# Shaping a minibinder against Cas2

The target was the CRISPR-associated endoribonuclease Cas2.

Target sequence: MRHCYVVFYDICDSKRLRHVFKTMNGFGDHMQYSVFLCRLNKQRLHEMRKTLSEIIDPDEDQIIMINIGPEHLLPKLDITHLGVQPAIEIRSAVII

Starting minibinder: SKKLKIIIKLLNALDKVAKSGNVSEEYIEKFFKDVAKELGLDADKVKKKFKEAKKKAKSKRTLPMKFIIIIIKIAFS

The two are predicted to dock like this:
Amino acid sequence: MRHCYVVFYDICDSKRLRHVFKTMNGFGDHMQYSVFLCRLNKQRLHEMRKTLSEIIDPDEDQIIMINIGPEHLLPKLDITHLGVQPAIEIRSAVII
Amino acid sequence: SKKLKIIIKLLNALDKVAKSGNVSEEYIEKFFKDVAKELGLDADKVKKKFKEAKKKAKSKRTLPMKFIIIIIKIAFS
């Protein structure tokens, strides 16, 4: 079962930033700035975290991944036309 | 839920700043301080963290993401 993750990142180095951006396009859809929406099962989440950890400098860079619930709730996240939203399970943020 | 509302508000805030064009650092800082205030976050803590982020930034273009990450960390503890 896949969950939706909103991923925010702040990468200090321009080369690492480009590498993170390319990596994120392999895992999800670009929303804006350094923000991606990813639909991942546990295996793909592990792969994404591992790949990103190999790229970033943990002393300078930050990545936050927020689980916003099961994938079937994704069509209700149109940020331009948001109305009353159903309850969505939010798990703790993961910071690398 | 409250956490989802926070995320949606932050995504909308980023979109608004992106559409504002070439705005000043002062405008960006005030804008996100107002967002944090609307979320009910501790104003002194936000001010301190934003000040630290401004010192590290080499370009105002990186400030929206730095401020968003600070707001998330404070709001989601």

Every structure and binding outcome here was predicted from computed models of the complex, and none was measured.

## The outer contacts and helix 1

The first variant changed the binder from K to E at position 3 and F to L at position 76. K3, in helix 1, had rested on the target's I90, and F76, in helix 4, on its I66. The prediction showed no real change from the parent sequence, meaning the best design so far, so the parent stayed. E3 found no lasting partner and L76 only grazed I66, suggesting that neither original contact was essential.

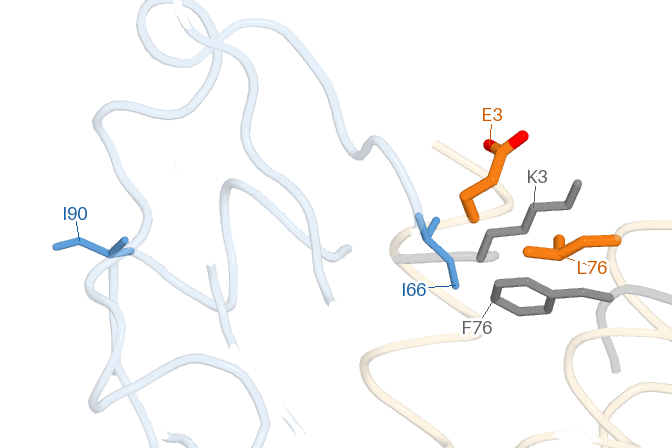
The K3E and F76L swaps, with old side chains in gray, new ones in orange and target residues I66 and I90 in blue. The close-ups each come from a single predicted structure, whose polar contacts are dashed; the text counts only contacts that most of the models share.

Next came I to D at position 7 and D to H at position 15. I7 had packed against target F8 and I66, while D15 had a backbone hydrogen bond with target Q32. This binder was predicted to bind far more weakly than the parent. It could not be placed reliably on the target. Burying a carboxylate among hydrophobic side chains is costly, which makes D7 a plausible culprit, though H15 may have contributed.

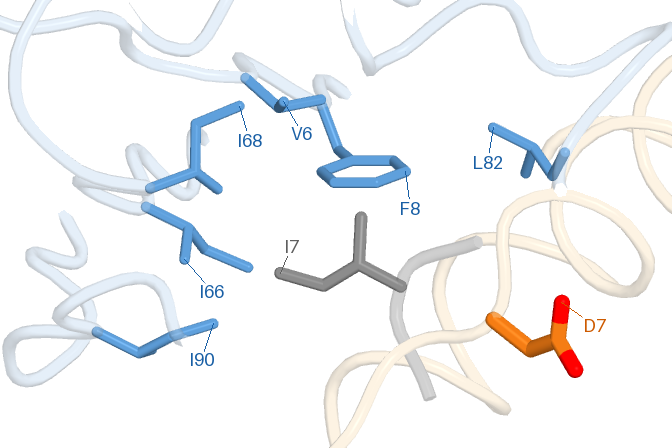
I7D, overlaid on the parent's pose, near target V6, F8 and I66.

Another variant paired L to I at position 4 with L to A at position 11. L4 had touched target I88 and I90. L11 had packed on target F8, V35 and I79, with a backbone hydrogen bond to Q32. This form was expected to grip far less tightly, and its model gave no trustworthy pose. Alanine probably left a hollow where leucine had joined several hydrophobic groups, although the swap at position 4 could also have hurt.

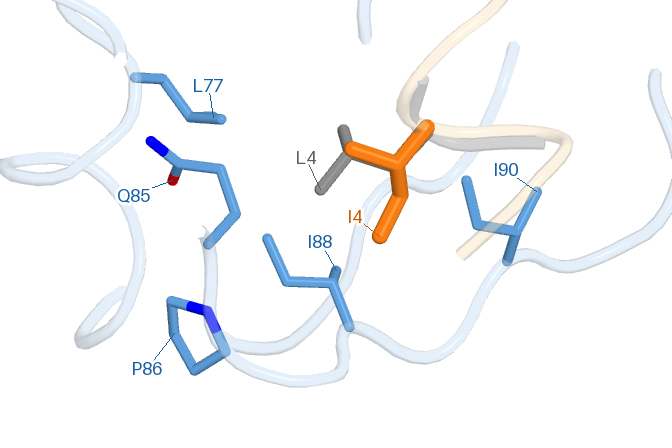
L4I, overlaid on the parent's pose, near target I88 and I90.

Position 11 then went from L to M, alongside A to I at position 18, where the alanine had leaned on target Y33. Predicted affinity held about steady, and the parent was retained. M11 kept target F8 and V35, lost I79, and reached M31, Q32 and L82, while I18 stayed on Y33. Flexible methionine seemed able to fill the space about as well as leucine.

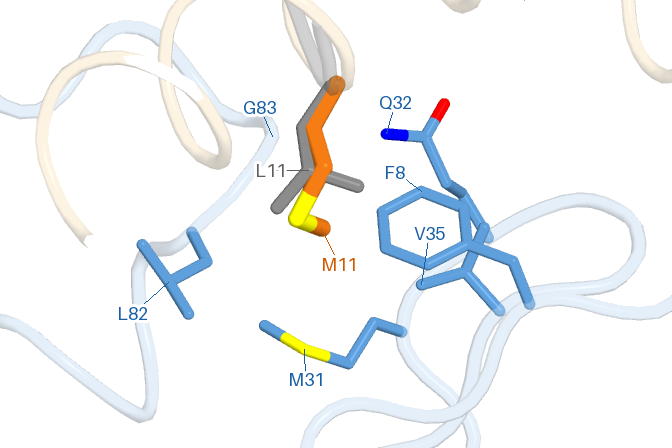
L11M, with the parent overlaid on the new pose, among target F8, M31, Q32, V35 and L82.

L to F at position 11 was combined with I to V at position 69. In helix 4, I69 had packed on target D10, Q62 and I64. Computed binding was sharply down against the parent. F11 touched target M31, Q32 and I79 but no longer F8 or V35, and V69 lost D10. A rigid ring may not fit where leucine and methionine did, but the shorter valine could share the blame.

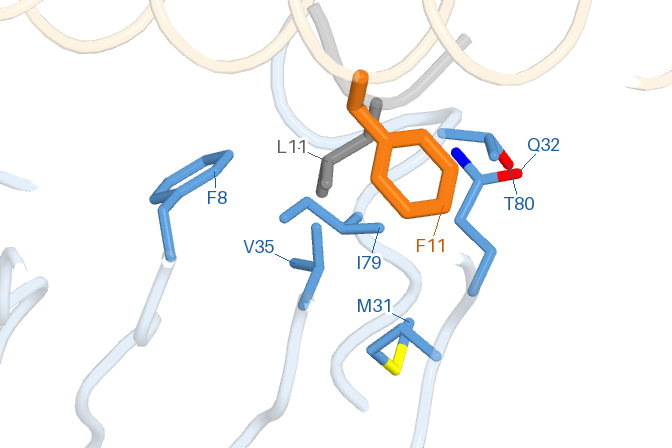
L11F among target F8, M31, Q32, V35 and I79.

## The target's strands and D10

The next swaps were K to R at position 66 and I to M at position 72. K66 had formed a salt bridge with target D10, and I72 had lain on target F8, I64 and I66. The prediction was a large step back from the parent. R66 kept the salt bridge but not the packing on D10, M72 lost I64, and the binder shifted, pulling its K3 off I90 and its L4 off I88. Preserving charge and hydrophobicity was apparently not enough without the original shapes.

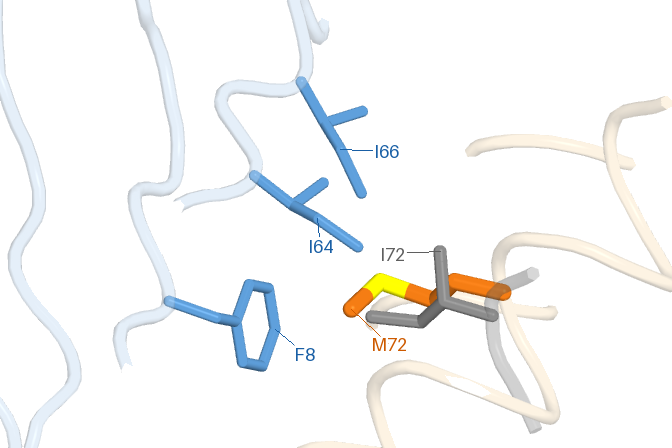
I72M beside target F8, I64 and I66.

L to Y at position 14, where the leucine had touched target Y33, came with I to M at position 69, the residue over target D10, Q62 and I64. The model had this binder binding much more weakly than the parent. No dependable pose emerged, so there were no contacts to explain why. Either a bulky tyrosine or the loss of isoleucine's branched shape could have disturbed the fit.

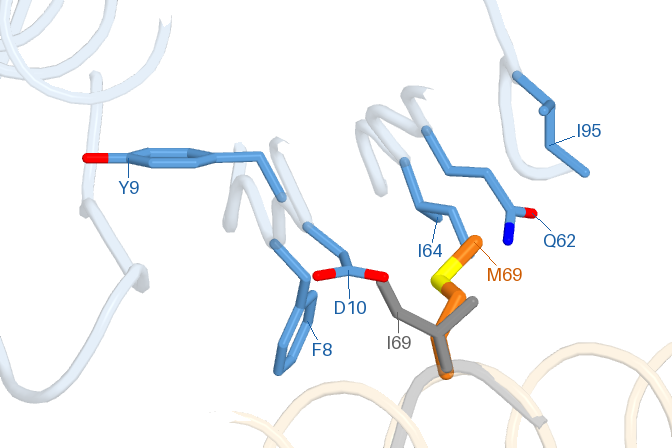
I69M, overlaid on the parent's pose, near target D10, Q62 and I64.

Aromatics arrived with I to W at position 7 and K to Y at position 66, replacing the residue on target F8 and I66 and the partner of target D10. The predicted grip was far looser. In a shifted pose, W7 touched target V6, I66 and I68, and neither it nor the binder's L11 reached F8. Y66 hydrogen-bonded to target D10 and Q62, but could not form a salt bridge. Tryptophan may have pried helix 1 off F8, with the lost charge as another possible cost.

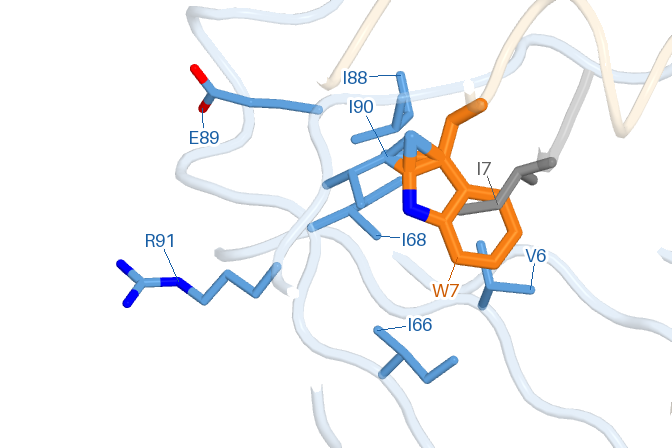
I7W near target V6, I66 and I68.

The following variant had I to F at position 7 and I to Q at position 69, altering the isoleucines over target F8 and target I64, respectively. Modelled affinity fell steeply, and the binder's placement was uncertain. Every replacement at either position had fared badly, hinting that both sites suit isoleucine's compact, nonpolar shape, though none was tested alone.

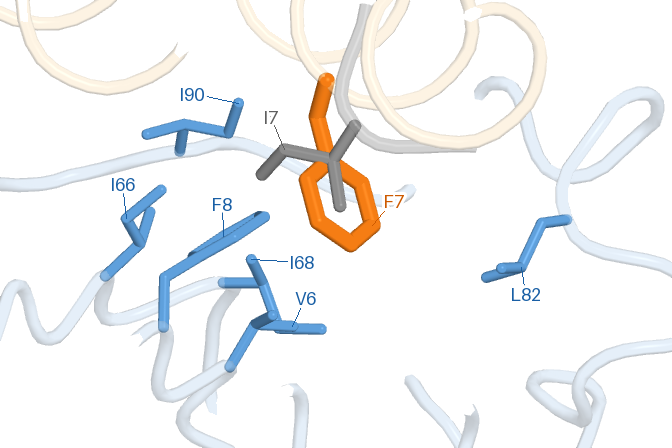
I7F near target V6, F8 and I66.

## The loops around Y33 and I90

L to Y at position 4 was tried with R to V at position 61. L4 had sat on target I88 and I90, while R61 only brushed target Y33. Predicted binding was roughly flat, leaving the parent in place. The pose moved, Y4 settled on target I68 and L74, and V61 made no stable contact. This edge seemed to offer alternative hydrophobic surfaces of similar value.

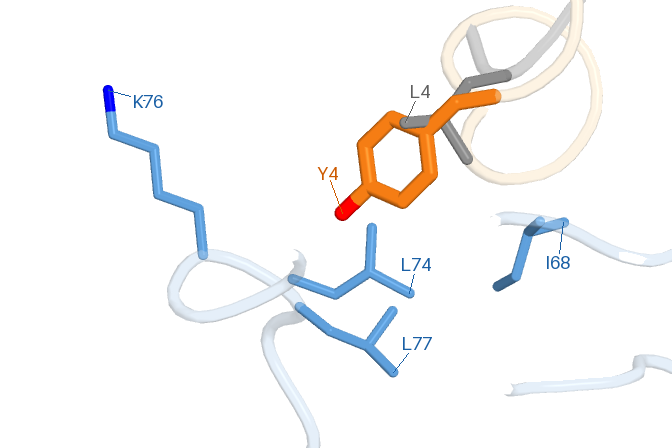
L4Y, with the parent overlaid on the new pose, near target I68 and L74.

Then came L to M at position 14 and P to V at position 64, both at residues that had packed on target Y33. The result was a predicted improvement, and this variant became the parent sequence. M14 spread across target Q32, Y33 and V35, while V64 kept Y33. The binder's A18 gained a backbone hydrogen bond with Y33, and D15 traded its backbone bond with Q32 for a side-chain one. Methionine may follow this loop better than leucine or a stiff tyrosine, and removing proline may have steadied helix 4. Their shares could not be separated.

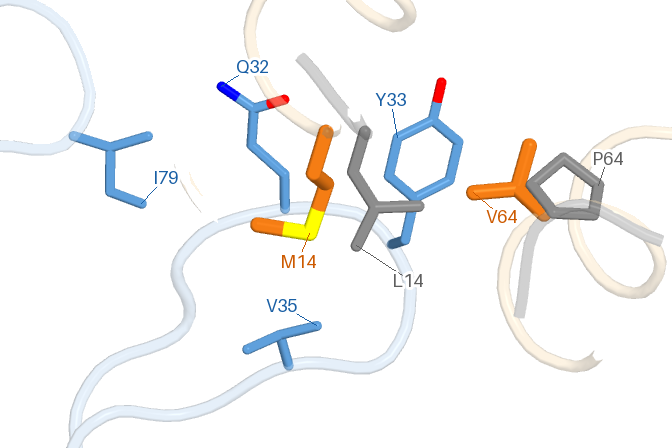
L14M and P64V with target Q32, Y33 and V35.

The new parent received K to V at position 3 and K to E at position 73. K3 had touched target I90, and K73 had hydrogen-bonded to target Q62 and packed on I64. This binder was computed to bind far more weakly. V3 only skimmed target I66 and N67, while E73 kept the hydrogen bond but left I64. Since an earlier variant had tolerated losing K3, suspicion fell on the charge reversal and lost packing at 73, though valine might carry its own cost.

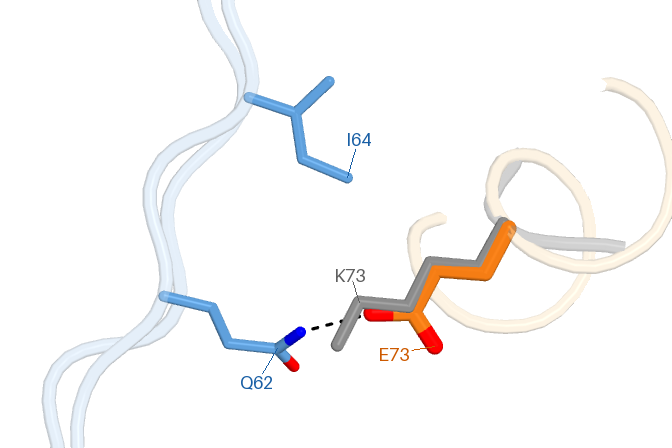
K73E, with the parent overlaid on the new pose, beside target Q62 and I64.

K to V at position 3 returned with L to M at position 4. In this parent both residues touched target I90, and L4 also met target I68. The variant was predicted to hold on less tightly. M4 kept both partners and added Q85, but V3 hardly reached the target and the binder's L11 lost F8. That loss near the center may have outweighed the gain at the edge.

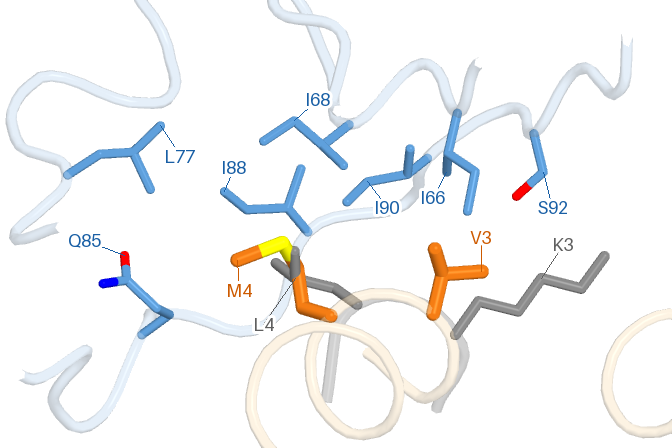
K3V and L4M near target I66, I68, Q85 and I90.

## Helix 4 and its neighboring contacts

At the start of helix 4, R to H at position 61 was paired with T to Q at position 62. R61 by now packed on target Y33, while T62 made only glancing contact with target D10. Predicted affinity rose, and both swaps were carried into the parent sequence. H61 kept Y33 and added a hydrogen bond to target S34, and the binder's Q62 reached the backbone of target C12. These polar side chains probably had the right reach for the loops' polar groups, though neither could be credited alone.

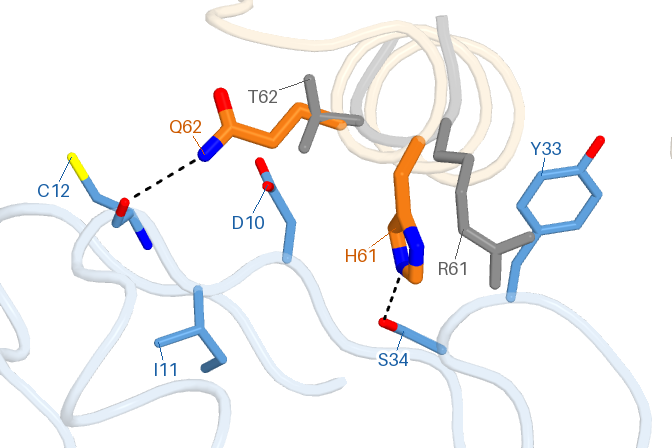
R61H and T62Q near target D10, C12, Y33 and S34.

The next pair was V to S at position 17 and M to L at position 65. V17 had scarcely met target Y33, whereas M65 lay across target F8, Y33, S34 and V35. Modelled binding dropped a long way. S17 gained a hydrogen bond to Y33, but L65 retained only S34. Branched leucine likely lacked the reach that let methionine span the site.

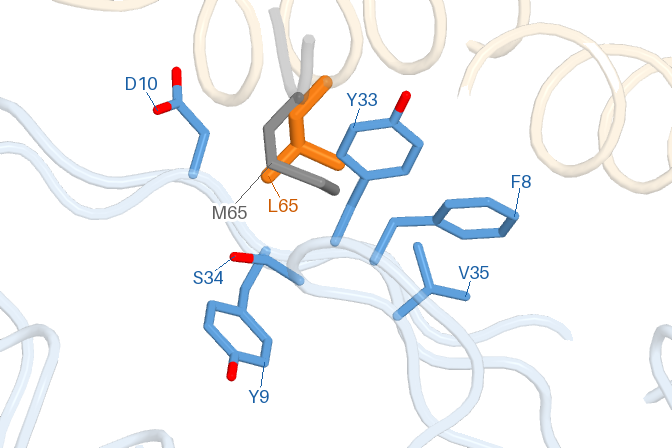
M65L among target F8, Y33, S34 and V35.

I to P at position 72 came with K to Q at position 73. I72 had packed on target F8 and I64, and K73 had bonded to target Q62 and touched I95. The prediction marked a regression from the parent. P72 touched only target I66, Q73 packed on I64 without the hydrogen bond, and helix 1 rearranged its contacts. Proline may have distorted helix 4, and the lysine's loss may have mattered too.

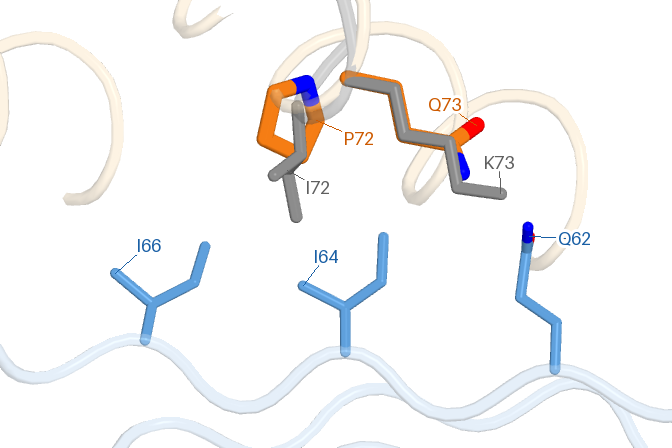
I72P and K73Q, with the parent overlaid on the new pose, near target Q62, I64 and I66.

A to K at position 18 was joined by A to V at position 36. A18 had packed on target Q32 and Y33, with a backbone hydrogen bond to Y33, while A36, in helix 2, had no regular target contact. This binder was expected to bind about as strongly as the parent, which was kept. K18 retained only the packing on Y33, and V36 stayed clear of the interface. As with isoleucine earlier, position 18 seemed to have room for a larger side chain without profiting from it.

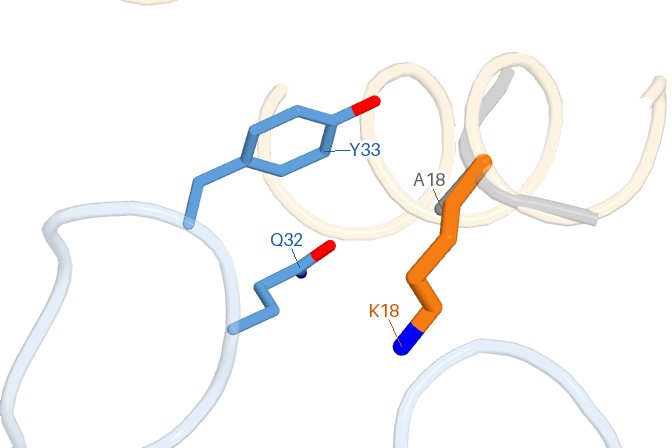
A18K, with the parent overlaid on the new pose, beside target Q32 and Y33.

A to E at position 43, in helix 3 away from the target, accompanied I to V at position 68, which had rested on target F8. The predicted grip was about as tight as before, and neither swap was kept. The pose shifted, but V68 still touched F8 and E43 remained off the interface. A slightly smaller hydrophobic residue appeared sufficient here.

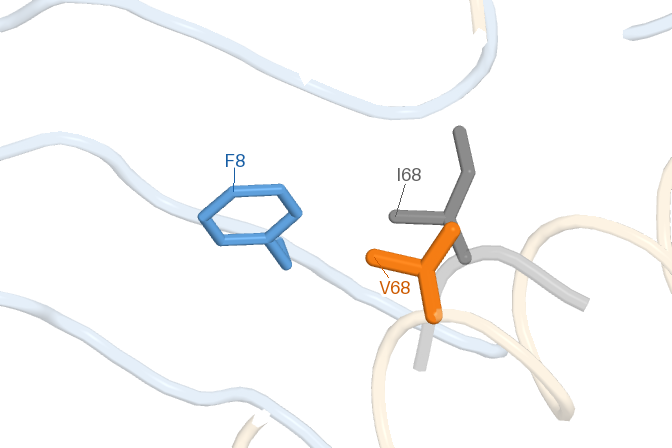
I68V beside target F8.

## The whole interface

The best design overall added four swaps to the start: L to M at position 14, R to H at position 61, T to Q at position 62 and P to V at position 64. It was predicted to bind better than the starting design, with a confidently modelled interface.

Final sequence: SKKLKIIIKLLNAMDKVAKSGNVSEEYIEKFFKDVAKELGLDADKVKKKFKEAKKKAKSKHQLVMKFIIIIIKIAFS

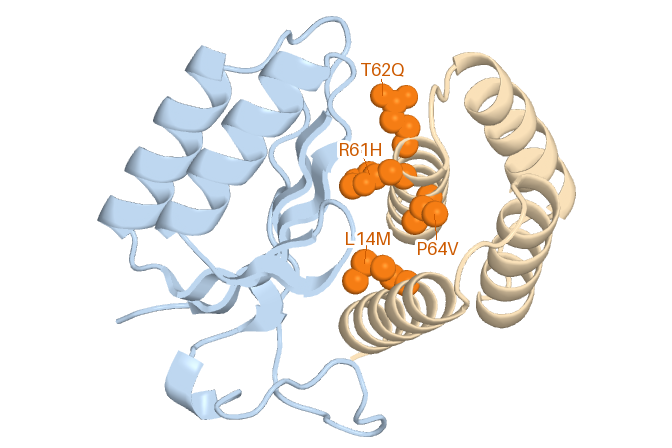
The final complex, with the target in pale blue, the binder in pale orange and the changed side chains as orange spheres.

Swaps came in pairs, so preferences at single positions remain inferences. The predictions favored a closely fitted hydrophobic core over the target's F8, V35, I64 and I66. On the binder, that meant isoleucine at 7, 69 and 72, leucine or methionine at 11, and methionine at 65. Around the core, they favored lysine at binder positions 66 and 73, facing target D10 and Q62. Both gains came around the target's Y33 loop, one with methionine at 14 and valine at 64, the other with histidine at 61 and glutamine at 62 bonding to target S34 and C12.

Binder positions 18, 68 and 76 looked more forgiving, while 3 and 4 tolerated only some changes. The predictions argued against a charge at 7, aromatic rings at 7, 11 or 14, shorter side chains at 11, 65 or 69, and proline at 72. Above all, they favored adding contacts along the target's loops while keeping the packing on its F8 intact.